# Tuning a minibinder against an archaeal ArnR1-like protein

The target is an ArnR1-like winged helix-turn-helix domain-containing protein from Archaea, possibly just one domain of it. The site is a mostly helical surface, with some loop residues, where nonpolar side chains lie among lysines and glutamates.

Target sequence: MTKSYRSKIRILVDMMRTIKREGSDGVGPTKILYGANLSHDRLTEYLEELMKKNLILENDIDENRRIYSLTEKGREFLQEFKKIERFSEAFGIEV

The 81-residue binder meets this site with its helices 2 and 3.

Starting binder: MSKFERTFEKLKRTHKRIRKARKKLGPDHPEARKIDIGAQILIADVEFQKAKGISKQDAEVRTIFLELLIELLENRLAAIE

Computed backbone of the complex, before any changes:
């Protein structure tokens, strides 16, 4: 019996929800790692994808500290995902 | 043609591939049935949104959403093709 694994879109949403929950000042990568239950390599890859899609912004506070916040598109994306999450079984696939 | 419309055309092509796979595997194949129904619901939602009219900003957000869902459908299809 195989365990249920999260889809890529679910992982990206979990990352964005973690960023949203941690407040307007932005969130460091360690909080995203734990909040979305990721490996370090996957964290890096998916942060880059979220920035490429303009769903999150990266701010470099200094050379050693980076924080992430949602864009307006990112907040809208989460609201749209919420609608589909309610229909996940009727959608025919786990998201 | 807008990026939203191009992405919707890709979704329709992916759905055709899903339907072909379902025909080969049988209409009651569990995974093929699930992704076929998912694609149908997604297409119907896009057609509904197009009929209502969609702002440029809303189209950008929905395009990102469609791209990720198409990728999800394609990955699940590849596992059964």

Every structure and outcome here reflects how a predictive model sees the interface, and none comes from an experiment. Each mutant changes one binder residue and is compared with the parent sequence, the best design up to that point.

## 1. V61->Q

Binder V61, in helix 3, rests against target K73, E76 and F77. How does glutamine fare there?

The model finds this mutant less likely to bind, so valine stays. No reliable pose emerges from which to read new contacts. A longer, polar side chain probably suits the ring of F77 less well than compact valine does.

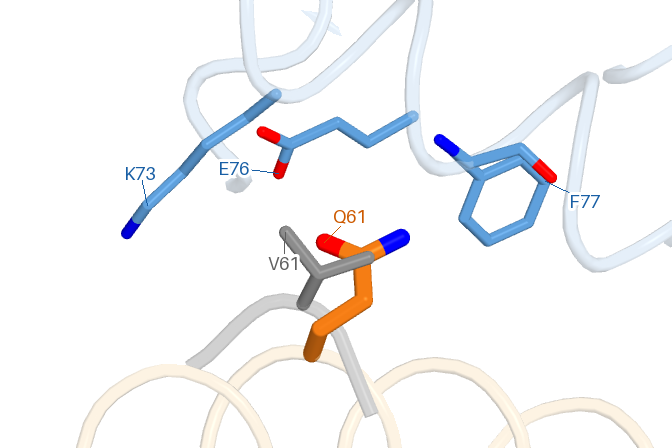
V61->Q beside target K73, E76 and F77, with the old side chain gray, the new one orange and the target's residues blue. The close-ups each come from a single predicted structure, whose polar contacts are dashed; the text counts only contacts that most of the models share.

## 2. Q57->R

In helix 3, binder Q57 touches and hydrogen-bonds to target E76. What does a positive charge do here?

Predicted binding is about as likely as before, and Q57 remains. Arginine forms a salt bridge with target E76 and leans on E72. Trading one polar interaction for another may be a roughly even exchange.

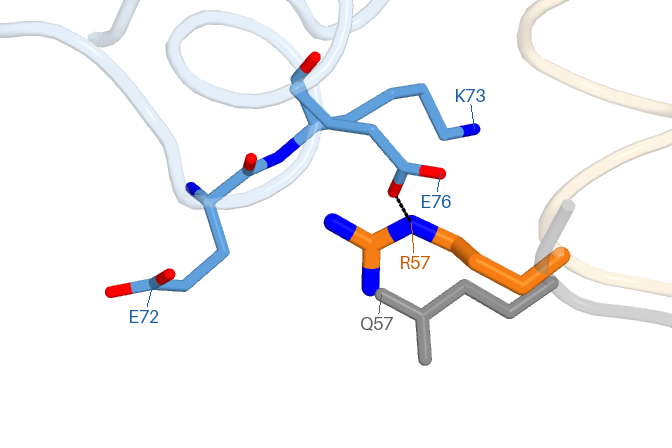
Q57->R with target E72, K73 and E76.

## 3. R76->N

Binder R76, late in helix 3, only grazes target loop residues I93 and E94. What follows from shortening it to asparagine?

The modelled likelihood of binding hardly moves, and the parent sequence stands. Asparagine makes no lasting contact with the target, suggesting that arginine's light touch contributes little.

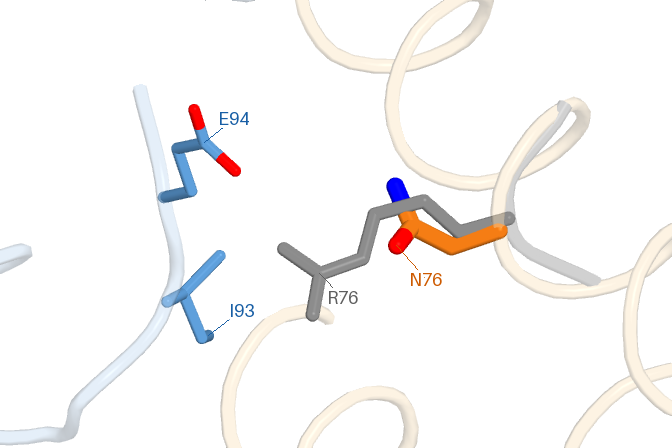
R76->N near target I93 and E94.

## 4. R76->K

The same binder arginine, brushing target I93 and E94, now becomes lysine. How does a different positive side chain compare?

The model sees a near tie, so R76 stays. Lysine hydrogen-bonds to the backbone of target E94. Binder I41 also reaches target F87, binder L72 meets target V95, and binder E71 no longer sits near the like-charged target E49. These favorable-looking contacts do not explain the flat result.

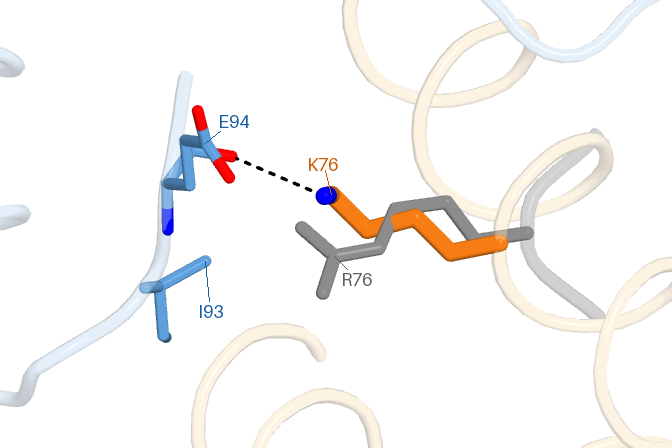
R76->K near target I93 and E94.

## 5. L68->V

Binder L68, in helix 3, nestles among target I9, L12, K53 and F77. What happens with the smaller valine?

Binding becomes less likely by the model, and leucine is retained. The mutant's placement is too uncertain to describe. Valine is shorter and branches next to the backbone, so it plausibly fills this largely nonpolar pocket poorly.

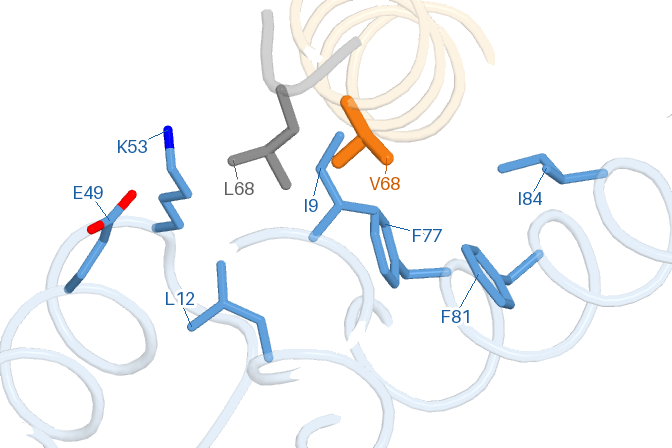
L68->V among target residues including I9, L12, K53 and F77.

## 6. L69->M

Next along helix 3, binder L69 lies against target I9. Does unbranched methionine make a difference?

By the model, the mutant is far more likely to bind, and it becomes the parent sequence. Methionine still touches target I9. Binder K34 and I37 now meet target I93, and binder I41 meets target F87, while binder I64 leaves target L55 and binder E67 loses its salt bridge to target K53. The local contact does not explain the gain, though a flexible side chain may let helix 2 settle closer.

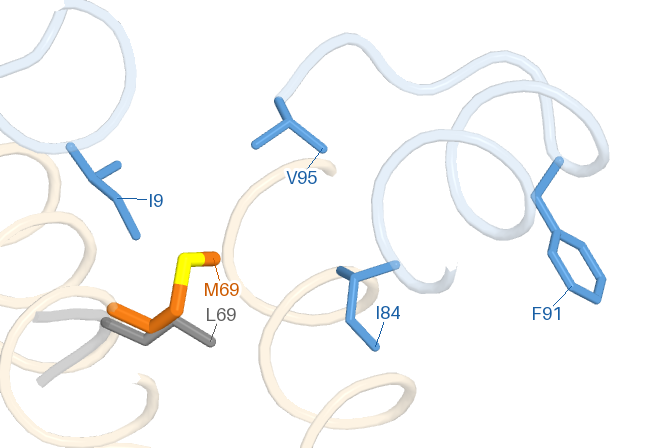
L69->M with target I9, I84, F91 and V95.

## 7. I41->F

Binder I41, in helix 2, contacts target F87 and F91. How does an aromatic ring do beside these rings?

The predicted chance of binding is essentially unchanged, leaving I41 in place. Phenylalanine keeps target F87 but trades F91 for I84. Binder I37 gains target F87, whereas binder D45 and L68 lose target I84 and K53, respectively. The packing seems redistributed without net benefit.

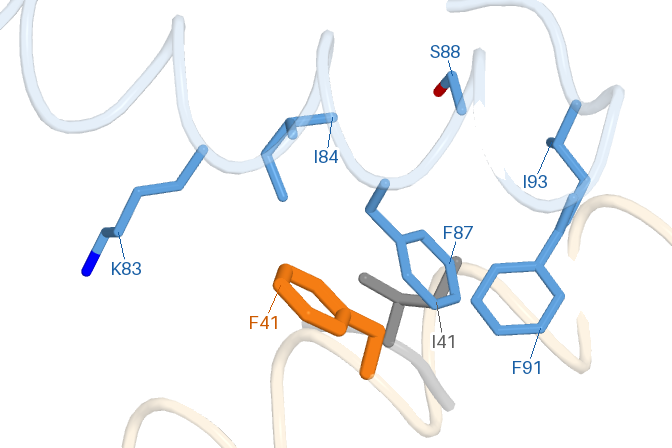
I41->F amid target residues including I84, F87 and F91.

## 8. F65->V

From helix 3, binder F65 spans target I9, F77, E80, F81 and I84. What is the effect of replacing it with valine?

The model rates the two about equally likely to bind, and F65 stays. Valine touches only target F77. Binder I64 regains target L55, while binder D45 and L68 part from target I84 and K53. The contacts leave unexplained why so much lost packing costs so little.

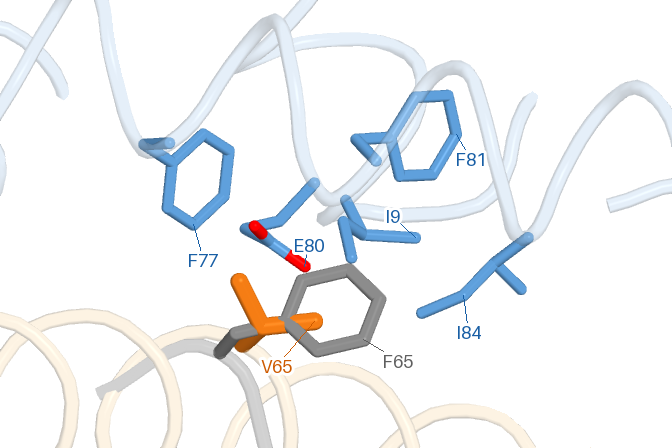
F65->V with target I9, F77, E80, F81 and I84.

## 9. L42->Y

Binder L42, in helix 2, sits against target I84. How does tyrosine compare?

This mutant is far less likely to bind, according to the model, and is dropped. Tyrosine still touches I84, but binder D45 loses target K83 and I84, and binder K34 loses target I93. Helix 3 picks up contacts, including a salt bridge from binder E67 to target K53. The bulkier ring may push helix 2 out of position.

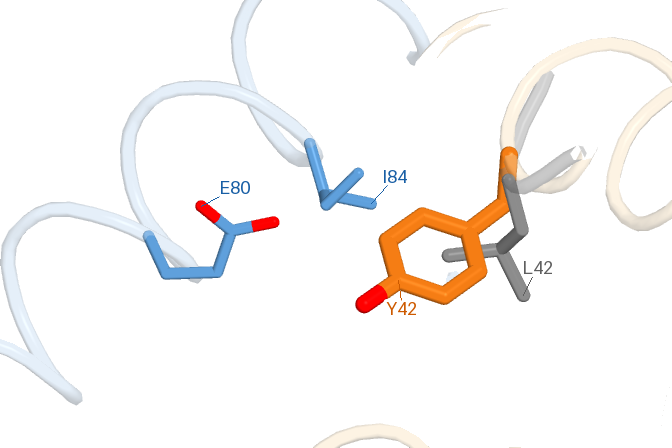
L42->Y beside target E80 and I84.

## 10. R62->L

Binder R62, in helix 3, forms a salt bridge with target E80 and lies near the positive target K83. What does uncharged leucine do?

Predicted binding becomes far more likely, and the mutation joins the parent sequence. Leucine lies against target E80, which now hydrogen-bonds to binder Q49, and binder Q57 settles against target K73 and E76. Relief from repulsion by K83, together with the new packing, probably outweighs the lost salt bridge.

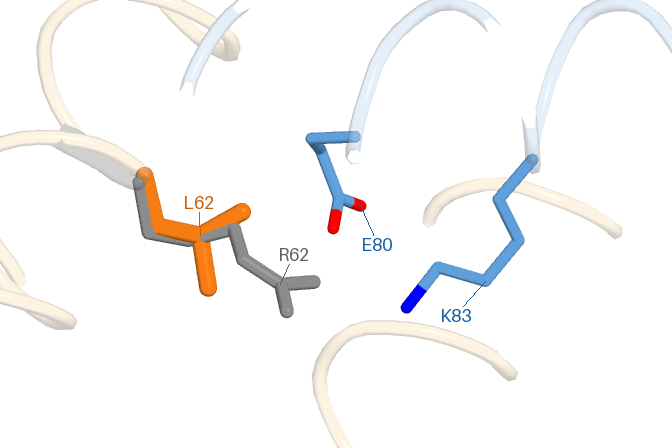
R62->L with target E80 and K83.

## 11. I37->P

In helix 2, binder I37 contacts target F91 and I93. What comes of placing proline here?

The model judges binding far less likely, so isoleucine remains. Proline keeps target I93 but loses F91. Although binder I41 gains target I93, binder K34 and L42 lose their packing, and binder D45 its salt bridge to target K83. Proline cannot donate a backbone hydrogen bond and probably distorts the helix.

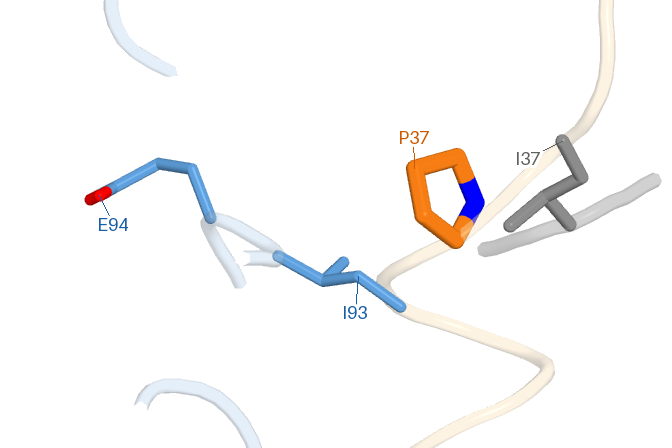
I37->P near target I93 and E94, with the old binder laid onto the new pose.

## 12. L68->I

Binder L68 now touches target K8, I9, L12 and F77. Does switching to its isomer matter?

It does: the mutant is far less likely to bind in the model's view, and L68 stays. Isoleucine touches target I9, K53 and F77 but misses K8 and L12, while binder F65 loses target I9. Like valine, it branches beside the backbone, suggesting that this pocket needs leucine's shape as well as its nonpolar character.

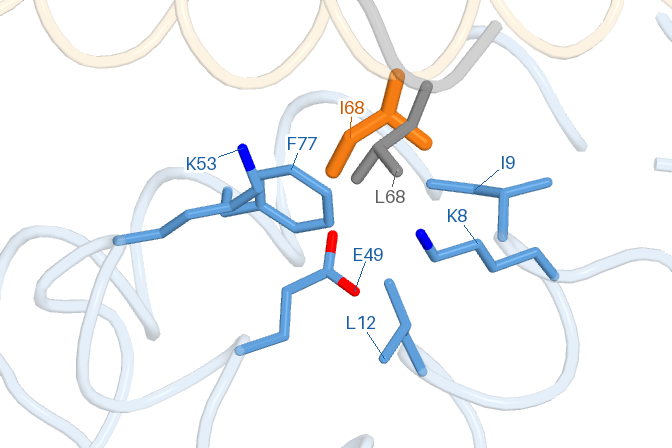
L68->I among target K8, I9, L12, E49, K53 and F77.

## 13. L62->K

Binder L62 rests on target E80. How does lysine fare next to that glutamate?

The computed likelihood of binding falls, and leucine is kept. Lysine forms a salt bridge with E80, but binder Q49 loses its hydrogen bond there, and binder K34 and Q57 lose target I93 and K73. As with arginine, charge pairing seems worth less than the arrangement leucine allows.

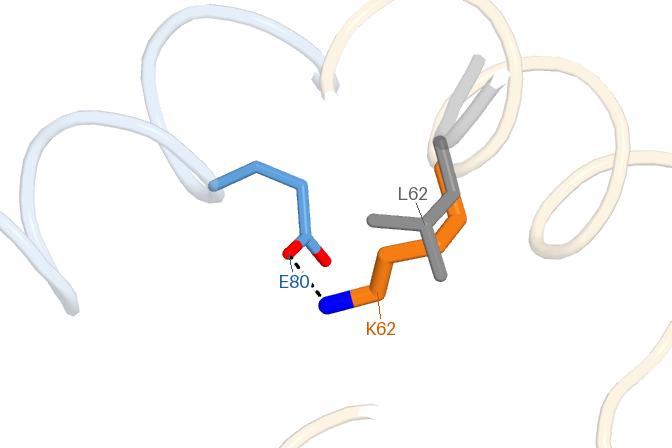
L62->K beside target E80.

## 14. D45->Y

Binder D45, in helix 2, pairs with target K83, touches I84 and sits near the like-charged E80. What happens when tyrosine removes its charge?

By the model, binding is far less likely, so D45 stays. Tyrosine hydrogen-bonds to target E80 and covers E80, I84 and F87. However, the K83 salt bridge disappears, as does binder Q49's hydrogen bond to E80. The ring may displace interactions more useful than those it adds.

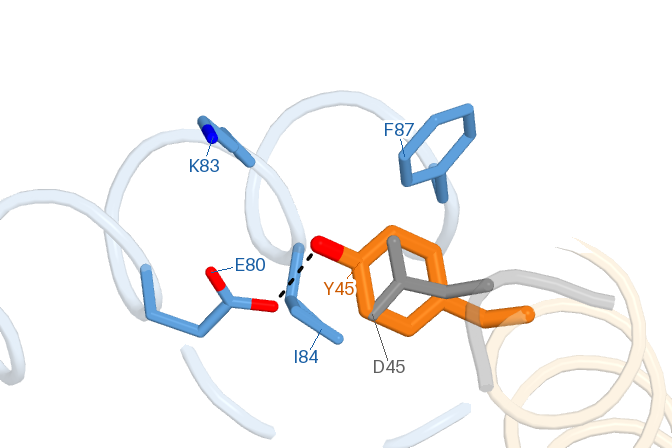
D45->Y with target E80, K83, I84 and F87.

## 15. I41->W

Binder I41 still lies against target F87 and F91. What does tryptophan do in its place?

The mutant is predicted to be less likely to bind and is set aside. Tryptophan contacts target K83, I84 and F87, while binder L42 and D45 lose target I84 and binder L62 loses target E80. Phenylalanine is tolerated here, so the larger double ring probably crowds its neighbors.

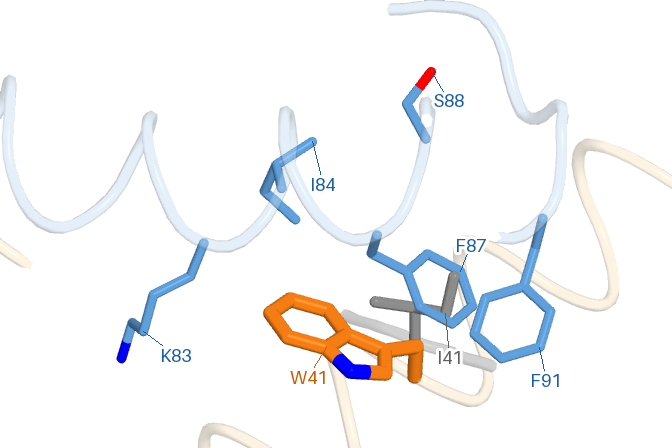
I41->W among target K83, I84, F87, S88 and F91.

## 16. G38->L

Binder G38, in helix 2, has only a glancing contact with target I93. What is the effect of adding a leucine side chain?

The model finds the mutant more likely to bind, making it the parent sequence. Leucine lightly brushes target I84, S88, I93 and V95, and binder L72 gains target S7. Such faint contacts explain little by themselves. Leucine may partly fill a gap or steady the helix, which it favors more than glycine does.

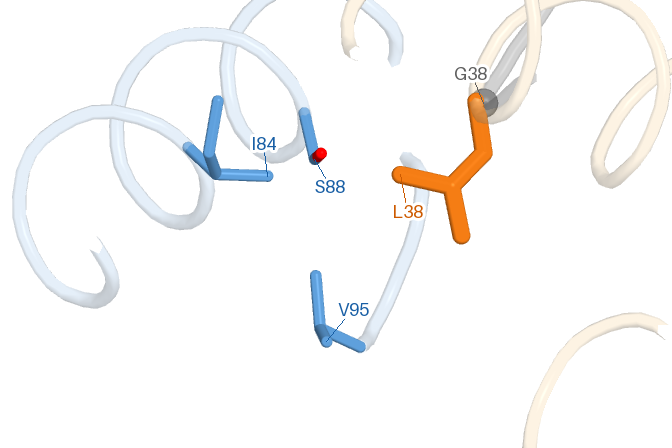
G38->L near target I84, S88 and V95.

## 17. Q49->W

Binder Q49, in helix 2, hydrogen-bonds to target E80. How does tryptophan compare?

Modelled binding is about as likely as before, and glutamine stays. Tryptophan also hydrogen-bonds to E80, so offering a donor may matter more here than size.

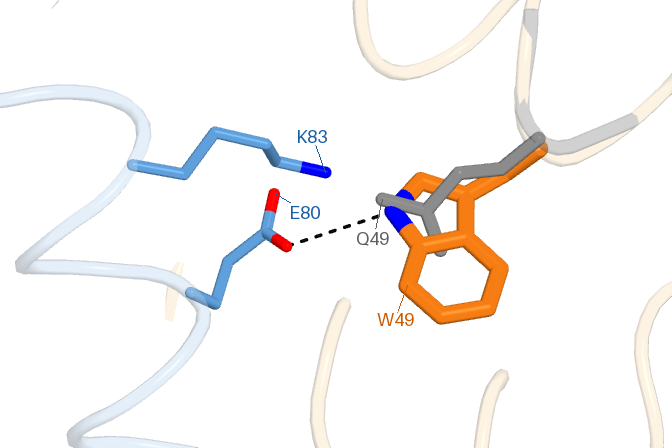
Q49->W with target E80 and K83.

## What this target wants from a binder

The best design carries G38->L, R62->L and L69->M, and by the model it is far more likely to bind than the starting binder.

Final binder: MSKFERTFEKLKRTHKRIRKARKKLGPDHPEARKIDILAQILIADVEFQKAKGISKQDAEVLTIFLELMIELLENRLAAIE

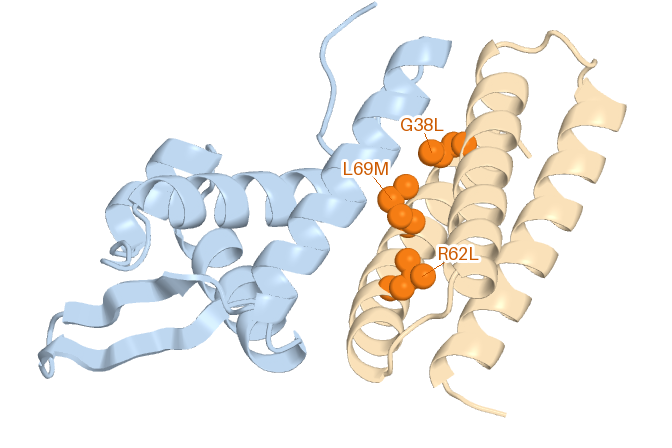
The final complex, with the target pale blue, the binder pale orange and side chains that differ from the start as orange spheres.

On binder helix 3, the predictions favor nonpolar side chains of particular shapes: valine at 61 against target F77, leucine at 68 against target I9, L12 and F77, and methionine at 69 beside target I9 and V95. At binder position 62 they prefer leucine to arginine or lysine, even though both can pair with target E80. Binder F65 packs broadly, yet valine does about as well.

On binder helix 2, they favor isoleucine at 37 against target F91 and I93, leucine at 38, isoleucine or phenylalanine at 41 against target F87, leucine at 42 against target I84, and aspartate at 45 paired with target K83. Binder positions 49, 57 and 76 tolerate the alternatives tried.

The predictions argue against proline at binder position 37, tryptophan at 41, tyrosine at 42 or 45, glutamine at 61, positive charge at 62, and side chains that branch beside the backbone at 68.